The target is a Streptomyces response regulator transcription factor.

Target sequence: MSHREIEVVRLLAEGRSNRAIAEALYLSEATVKTHLVRVHRKLRVDNRAAAVSAAVRRGLLELT

Starting antibody Fv, with heavy (H:) and light (L:) chains each numbered sequentially: VH: QVQLVQSGAEVKKPGSSVKVSCKASGGSFSKYAFSWVRQAPGQGLEYLGWIIPILDTTKYNEKFKGRVTITADKSTSTAYMELSSLRSEDTAVYYCARRGFSRDDPGTGLAYWGQGTMVTVSS VL: DVVMTQSPLSLPVTLGQPASISCRSSQSLDDGDGNYYLYWFQQRPGQSPRRLIYKVSNRDSGVPDRFSGSGSGTDFTLKISRVEAEDVGVYYCMQEIDLPDTFGQGTKLEIK

This is the structural model for those sequences.
Amino acid sequence: MSHREIEVVRLLAEGRSNRAIAEALYLSEATVKTHLVRVHRKLRVDNRAAAVSAAVRRGLLELT
Amino acid sequence: QVQLVQSGAEVKKPGSSVKVSCKASGGSFSKYAFSWVRQAPGQGLEYLGWIIPILDTTKYNEKFKGRVTITADKSTSTAYMELSSLRSEDTAVYYCARRGFSRDDPGTGLAYWGQGTMVTVSS
Amino acid sequence: DVVMTQSPLSLPVTLGQPASISCRSSQSLDDGDGNYYLYWFQQRPGQSPRRLIYKVSNRDSGVPDRFSGSGSGTDFTLKISRVEAEDVGVYYCMQEIDLPDTFGQGTKLEIK
């Protein structure tokens, strides 16, 4: 996953909406959705909770 | 030093259940995935499922649907695997394993393994 | 499920000679960024499995440099440049790209 995609997943793990993620990263919501589509494809998952779990399991994301 | 210490060997009758424990020490517990893998005598490794305790998220191999339950107790740093409706085919060594971590290369896969728990199912 | 196929399943080797183990997956293990989630484990007789290689080619700490991994796509190889007596055991490949995680059948390495 790209650096930007990892940032998106980190904010996802914090429970943020697409709008909140877009605001935090200075992106449009459409761009956040595009990143999420790529994230789901790369992690081979079909929902947000699964994306967070897969990222943790693969060592791409460390929870605090 | 991460260590995974499992509960002792068990002998069970067909139709009963078994619950194997895996106590983690020497590292963080709740933020890592804990996986369960079994090995029947003379056979290969077979994945059962995993839990991430801090997320309270589990995932199971569909082959074991309805018979396997994986839980964790964060206060004792212990993961559990329960297998119900035991059959003779469930005779195996059951392992817990944890994902590794490395700042230079994200440790992935099953880096830390418990010693295994032999579960024998016989009448 | 992603099917992992190892060959050979039995590998008798003379001490000091090279050994090579093949692992094929039923689908690409690439995440779309060139990262391959393919792992190698060693299980010595009577012991738990031990991770040798993570993500195709990275040796774990304490793994001798006579072990090397390579491959891409669906085709992966574990090599031992000179087999030693302590290398006896069963070797498994594993994928972590798609759930559930799956293992190859294992390759039993024995000294002739």

Every structure and binding outcome here comes from prediction, and none is measured.

What does L:S28D + L:D33T do to the starting design?

Prediction: The mutant is a far poorer predicted binder, so the starting design remains the baseline. There, the backbone of L:Ser28 hydrogen-bonds to target Arg44, while L:Asp33 forms a salt bridge with target Lys42 and a hydrogen bond to the backbone of target Met1. The mutant cannot be placed reliably, but a neutral threonine cannot keep that bridge, which may explain the loss.

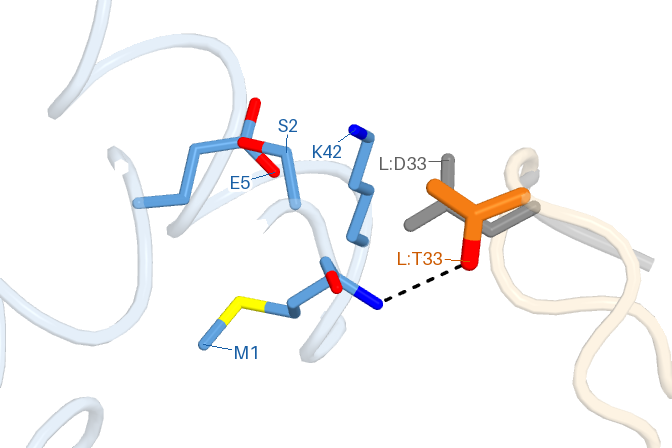
L:D33T beside target Met1, Glu5 and Lys42, with the old side chain gray, the new one orange and target residues blue. These views use one predicted model apiece and draw its polar contacts as dashes; the description keeps to bonds found in a majority of the models.

How does H:I52V + H:T57Q + L:D31E fare?

Prediction: Predicted binding is sharply reduced. In the baseline, H:Ile52 rests against target Ser53 and Val56, whereas H:Thr57 and L:Asp31 only graze the target. Valine may leave a gap against that helix, but without a dependable model of the mutant the cause stays open.

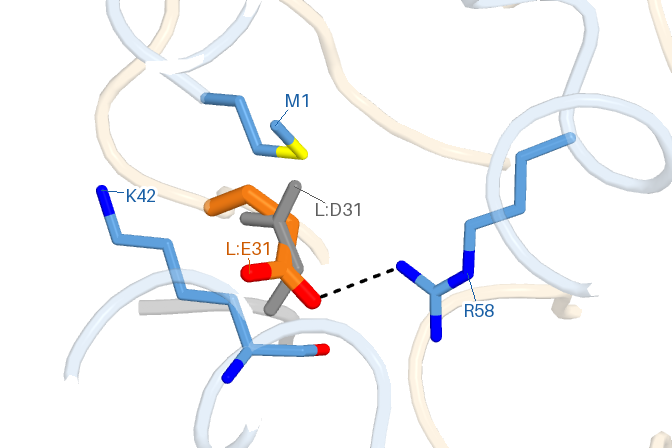
L:D31E with target Met1, Lys42 and Arg58.

What follows from H:I54T + H:R99W + L:D33E?

Prediction: Predicted binding is essentially unchanged, and the baseline stays. L:Glu33 retains the charge and the bonds to target Lys42 and Met1. H:Trp99 gives up the arginine's hydrogen bond to the backbone of target Val56, while H:Thr54 sits more closely against target Leu63 than isoleucine does. Gain and loss may cancel.

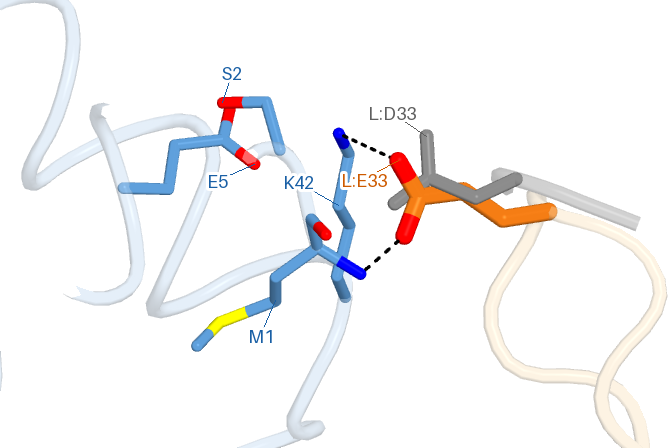
L:D33E with target Met1, Glu5 and Lys42.

How does H:T108N + L:E96A + L:D101L compare with the baseline?

Prediction: It is far inferior by the score. L:Glu96 and L:Asp101, in CDR-L3, each pair with target Arg57 in the baseline, and H:Thr108 lies against target Arg58. No trustworthy complex emerges, plausibly because alanine and leucine deprive Arg57 of its countercharges.

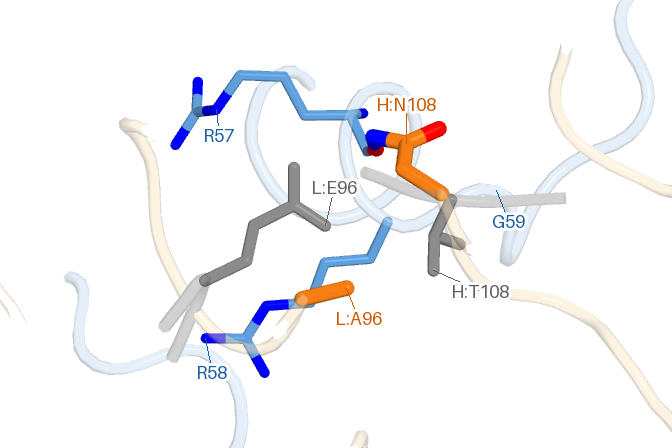
H:T108N + L:E96A with target Arg57, Arg58 and Gly59.

What is the effect of H:R99W + L:Y37D?

Prediction: The pair is predicted to weaken binding, and the mutant's position on the target is uncertain. It removes both the arginine that bonds to target Val56 and the CDR-L1 ring that leans on target Arg58. Since H:R99W is tolerated in an earlier combination, the lost tyrosine is the likelier cause.

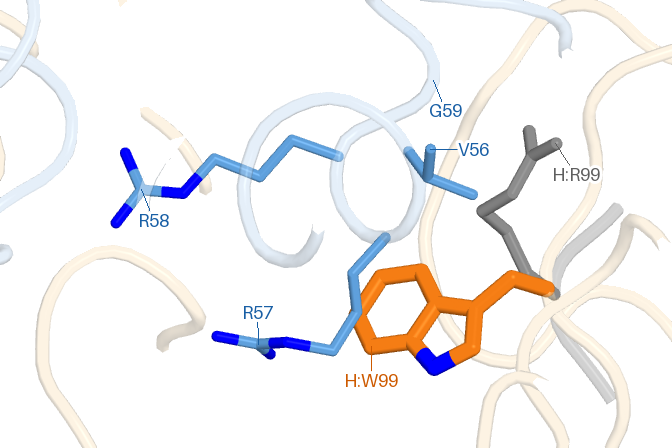
H:R99W with target Val56, Arg57 and Arg58.

What happens with H:Y32F + H:F101I?

Prediction: These mutations are predicted to destabilize the complex greatly. In the baseline, H:Phe101 of CDR-H3 presses on target Glu62, which H:Tyr32 just brushes. Losing the flat ring of the former or the hydroxyl of the latter could matter, but the mutant gives no reliable structure to distinguish them.

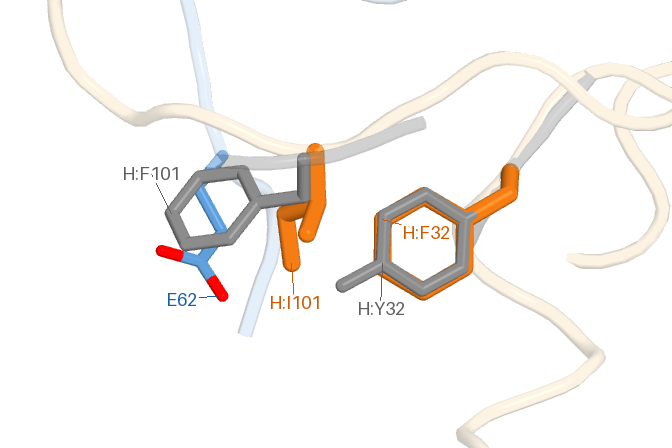
H:Y32F + H:F101I overlaid on the baseline pose, with target Glu62.

Where does H:I54Y + L:D33L stand?

Prediction: It is a poorer predicted binder, with no settled binding mode. H:Ile54 only skims target Leu63 and Thr64 in the baseline, so the more evident cost is leucine's inability to replace the polar bonds of L:Asp33. The bulk of the new tyrosine may also contribute.

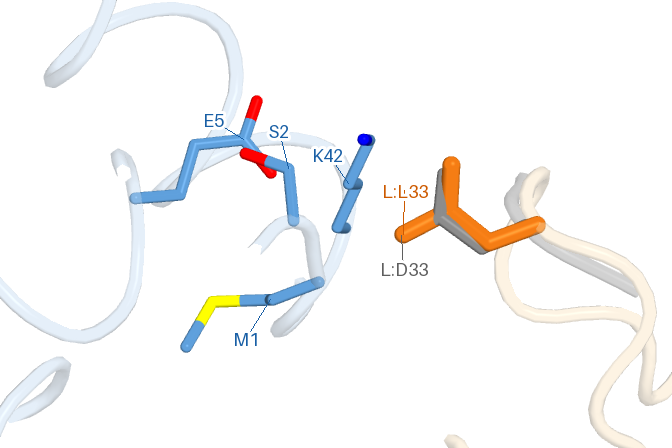
L:D33L overlaid on the baseline pose, with target Met1, Glu5 and Lys42.

What comes of L:S28D + L:L99E?

Prediction: Predicted binding is improved, and this mutant becomes the baseline. L:Leu99 hardly reaches target Arg57, but L:Glu99 forms a salt bridge with it. Hydrogen bonds also appear from framework H:Tyr47 to Arg57 and from the backbone of L:Glu96 to target Arg58. L:Asp28 simply keeps the backbone bond to target Arg44, so the new charge pair is the likelier source of the gain, although it is not tested alone.

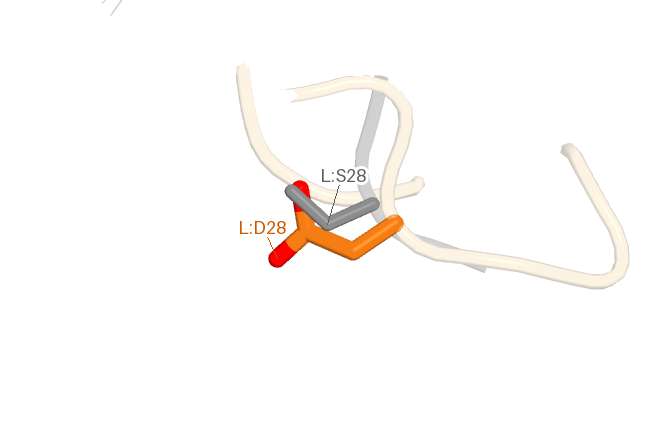
L:S28D, with no target residue near enough to be drawn.

How does the baseline respond to L:D31Q + L:D33L + L:Y37Q?

Prediction: Binding is predicted to weaken severely. These CDR-L1 mutations remove the peripheral charge of L:Asp31, the acid that pairs with target Lys42 and the ring against target Arg58. The mutant cannot be positioned with confidence, perhaps because the loop loses so much of its hold at once.

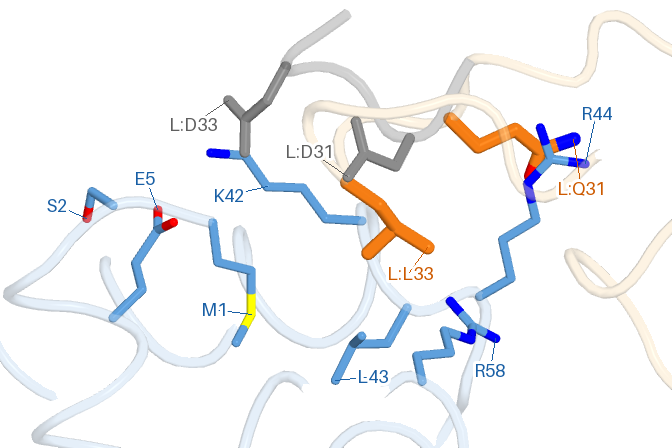
L:D31Q + L:D33L overlaid on the baseline pose, with target Met1, Lys42, Arg44 and Arg58.

What does H:R99E + L:E99D + L:D101L do?

Prediction: The result is a much poorer predicted binder, lacking a credible docked structure. All of the replaced residues meet target Arg57 in the baseline, H:Arg99 by packing and the light-chain acids by salt bridges. Shortening L:Glu99 and removing the charge of L:Asp101 may dismantle that arrangement, and the added heavy-chain acid apparently does not compensate.

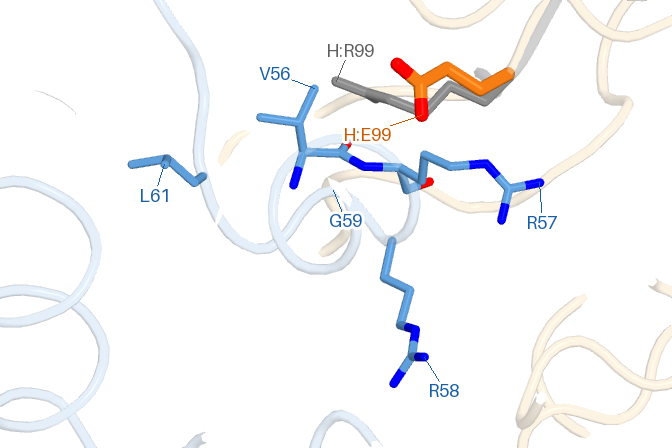
H:R99E overlaid on the baseline pose, with target Val56, Arg57 and Arg58.

How does H:R99Q + H:T108S + L:E96D turn out?

Prediction: It is far superior by the score and is carried forward as the baseline. H:Gln99 keeps the hydrogen bond to the backbone of target Val56 and now nestles against that residue as well as Arg57. H:Ser108 stays against target Arg58, while the shorter L:Asp96 loses its bonds to Arg57 and Arg58. Elsewhere, H:Tyr32 gains a hydrogen bond to target Glu62, H:Phe101 reaches target Leu61, and L:Ile97 settles against Arg58. Removing a positive charge beside Arg57 while preserving the hydrogen bond is a plausible explanation, but no single mutation can be credited.

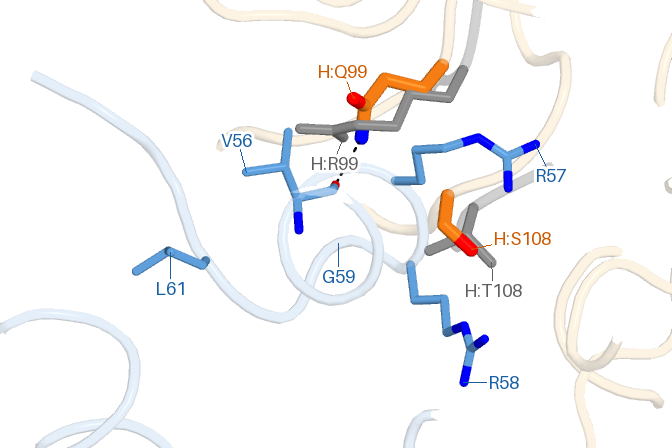
H:R99Q + H:T108S with target Val56, Arg57, Arg58 and Leu61.

What about H:Y32L + L:D33Y?

Prediction: This pair is predicted to destabilize the complex. H:Leu32 loses the hydrogen bond to target Glu62, H:Lys31 loses its salt bridge there, and H:Phe101 leaves target Gly59 and Leu61. L:Tyr33 still touches target Met1 and Lys42, but offers the lysine a hydrogen bond in place of a charge pair. Either site could account for the decline.

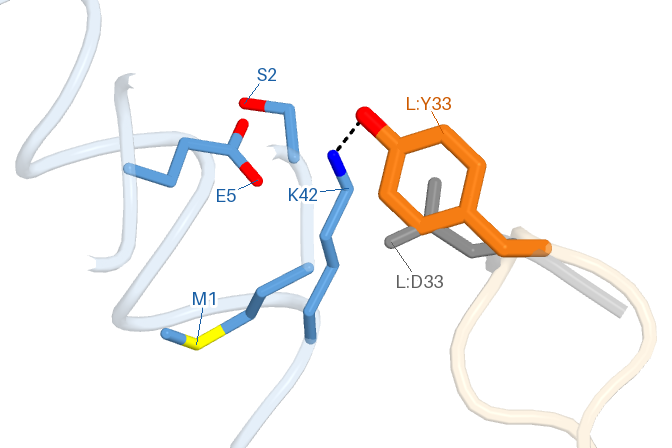
L:D33Y with target Met1, Glu5 and Lys42.

What results from H:S108N + L:I97T?

Prediction: The mutant is about level by the score and is not kept. H:Asn108 lies against target Arg58 as serine does. L:Thr97 loses isoleucine's packing there but keeps the backbone hydrogen bond. A new salt bridge from L:Asp31 to Arg58 and contact between H:Leu55 and target Val52 may offset the lost bond from L:Gln27 to target Arg44. Tolerance of H:Asn108 here suggests that the acids matter more in the earlier H:T108N + L:E96A + L:D101L.

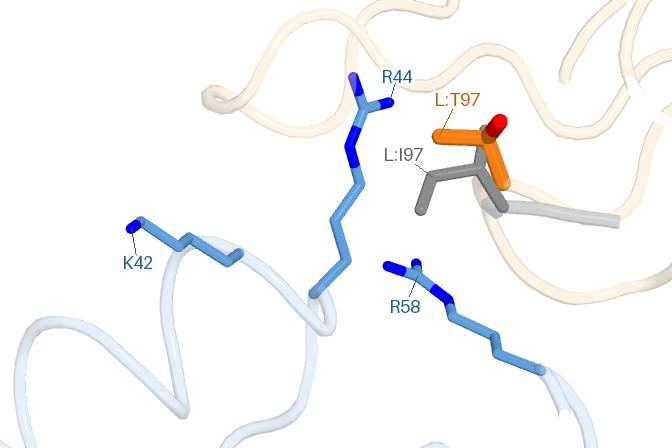
L:I97T with target Lys42, Arg44 and Arg58.

How does L:D31H + L:D98Q + L:E99W perform?

Prediction: Predicted binding is reduced. L:Trp99 forfeits the salt bridge to target Arg57, L:His31 makes only glancing contacts, and the unmutated L:Asp33 disengages from target Lys42. L:Gln98 adds a hydrogen bond to target Arg44 and L:Asp96 picks up bonds to target Arg57 and Arg58, but these seem insufficient to cover the losses.

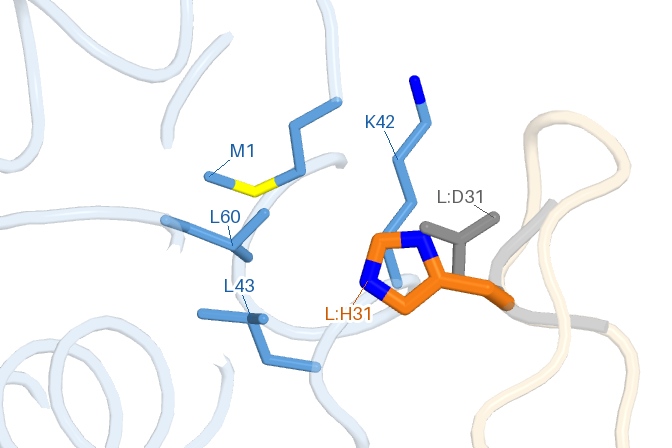
L:D31H with target Met1, Lys42, Leu43 and Leu60.

What is the outcome of H:W50N + H:I52H + L:D98Q?

Prediction: The combination is predicted to weaken binding greatly. H:Asn50 and H:His52 still meet target Arg57 and Val56, respectively, but both lose their packing against target Ser53, which H:Leu55 and H:Thr57 now engage. L:Gln98 stays against target Arg44. Large nonpolar side chains in CDR-H2 probably cover this helix better than polar replacements do.

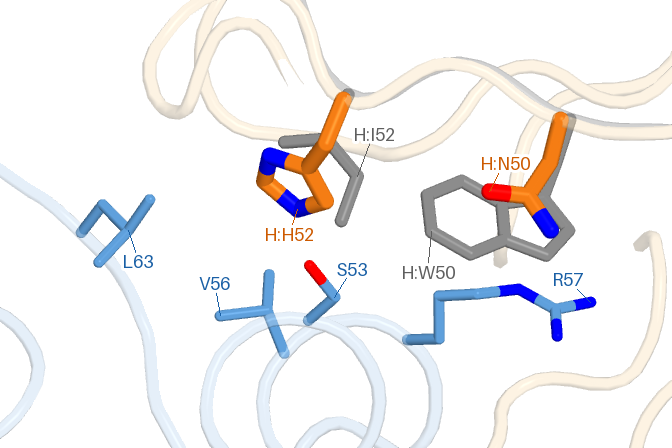
H:W50N + H:I52H with target Ser53, Val56, Arg57 and Leu63.

The best design overall carries H:R99Q + H:T108S + L:S28D + L:E96D + L:L99E and is a far better predicted binder than the start.

Final sequence: VH: QVQLVQSGAEVKKPGSSVKVSCKASGGSFSKYAFSWVRQAPGQGLEYLGWIIPILDTTKYNEKFKGRVTITADKSTSTAYMELSSLRSEDTAVYYCARQGFSRDDPGSGLAYWGQGTMVTVSS VL: DVVMTQSPLSLPVTLGQPASISCRSSQDLDDGDGNYYLYWFQQRPGQSPRRLIYKVSNRDSGVPDRFSGSGSGTDFTLKISRVEAEDVGVYYCMQDIDEPDTFGQGTKLEIK

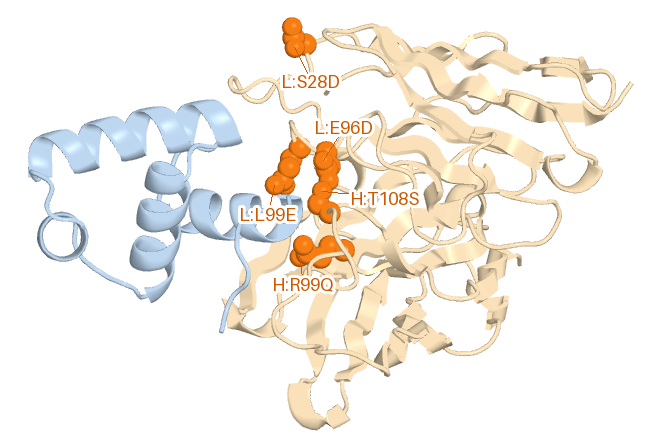
The whole final complex, with the target pale blue, the binder pale orange and side chains that differ from the start as orange spheres.

The predictions favor a binder that surrounds target Arg57 with acids at L:99 and L:101, a hydrogen-bonding tyrosine at H:47 and a neutral glutamine at H:99 that also bonds to the backbone of target Val56. They favor nonpolar bulk from H:Trp50 and H:Ile52 along the same helix, and the ring of L:Tyr37 against target Arg58. On the flanks, they prefer aspartate or glutamate at L:33 for target Lys42, and H:Lys31, H:Tyr32 and H:Phe101 around target Glu62. H:108 and L:97 appear more forgiving.

Because the mutations come in groups, these preferences are inferences. On that footing, the predictions argue against neutralizing L:33, L:99 or L:101, making H:50 and H:52 polar, or stripping the aromatic side chains that meet target Arg58 and Glu62.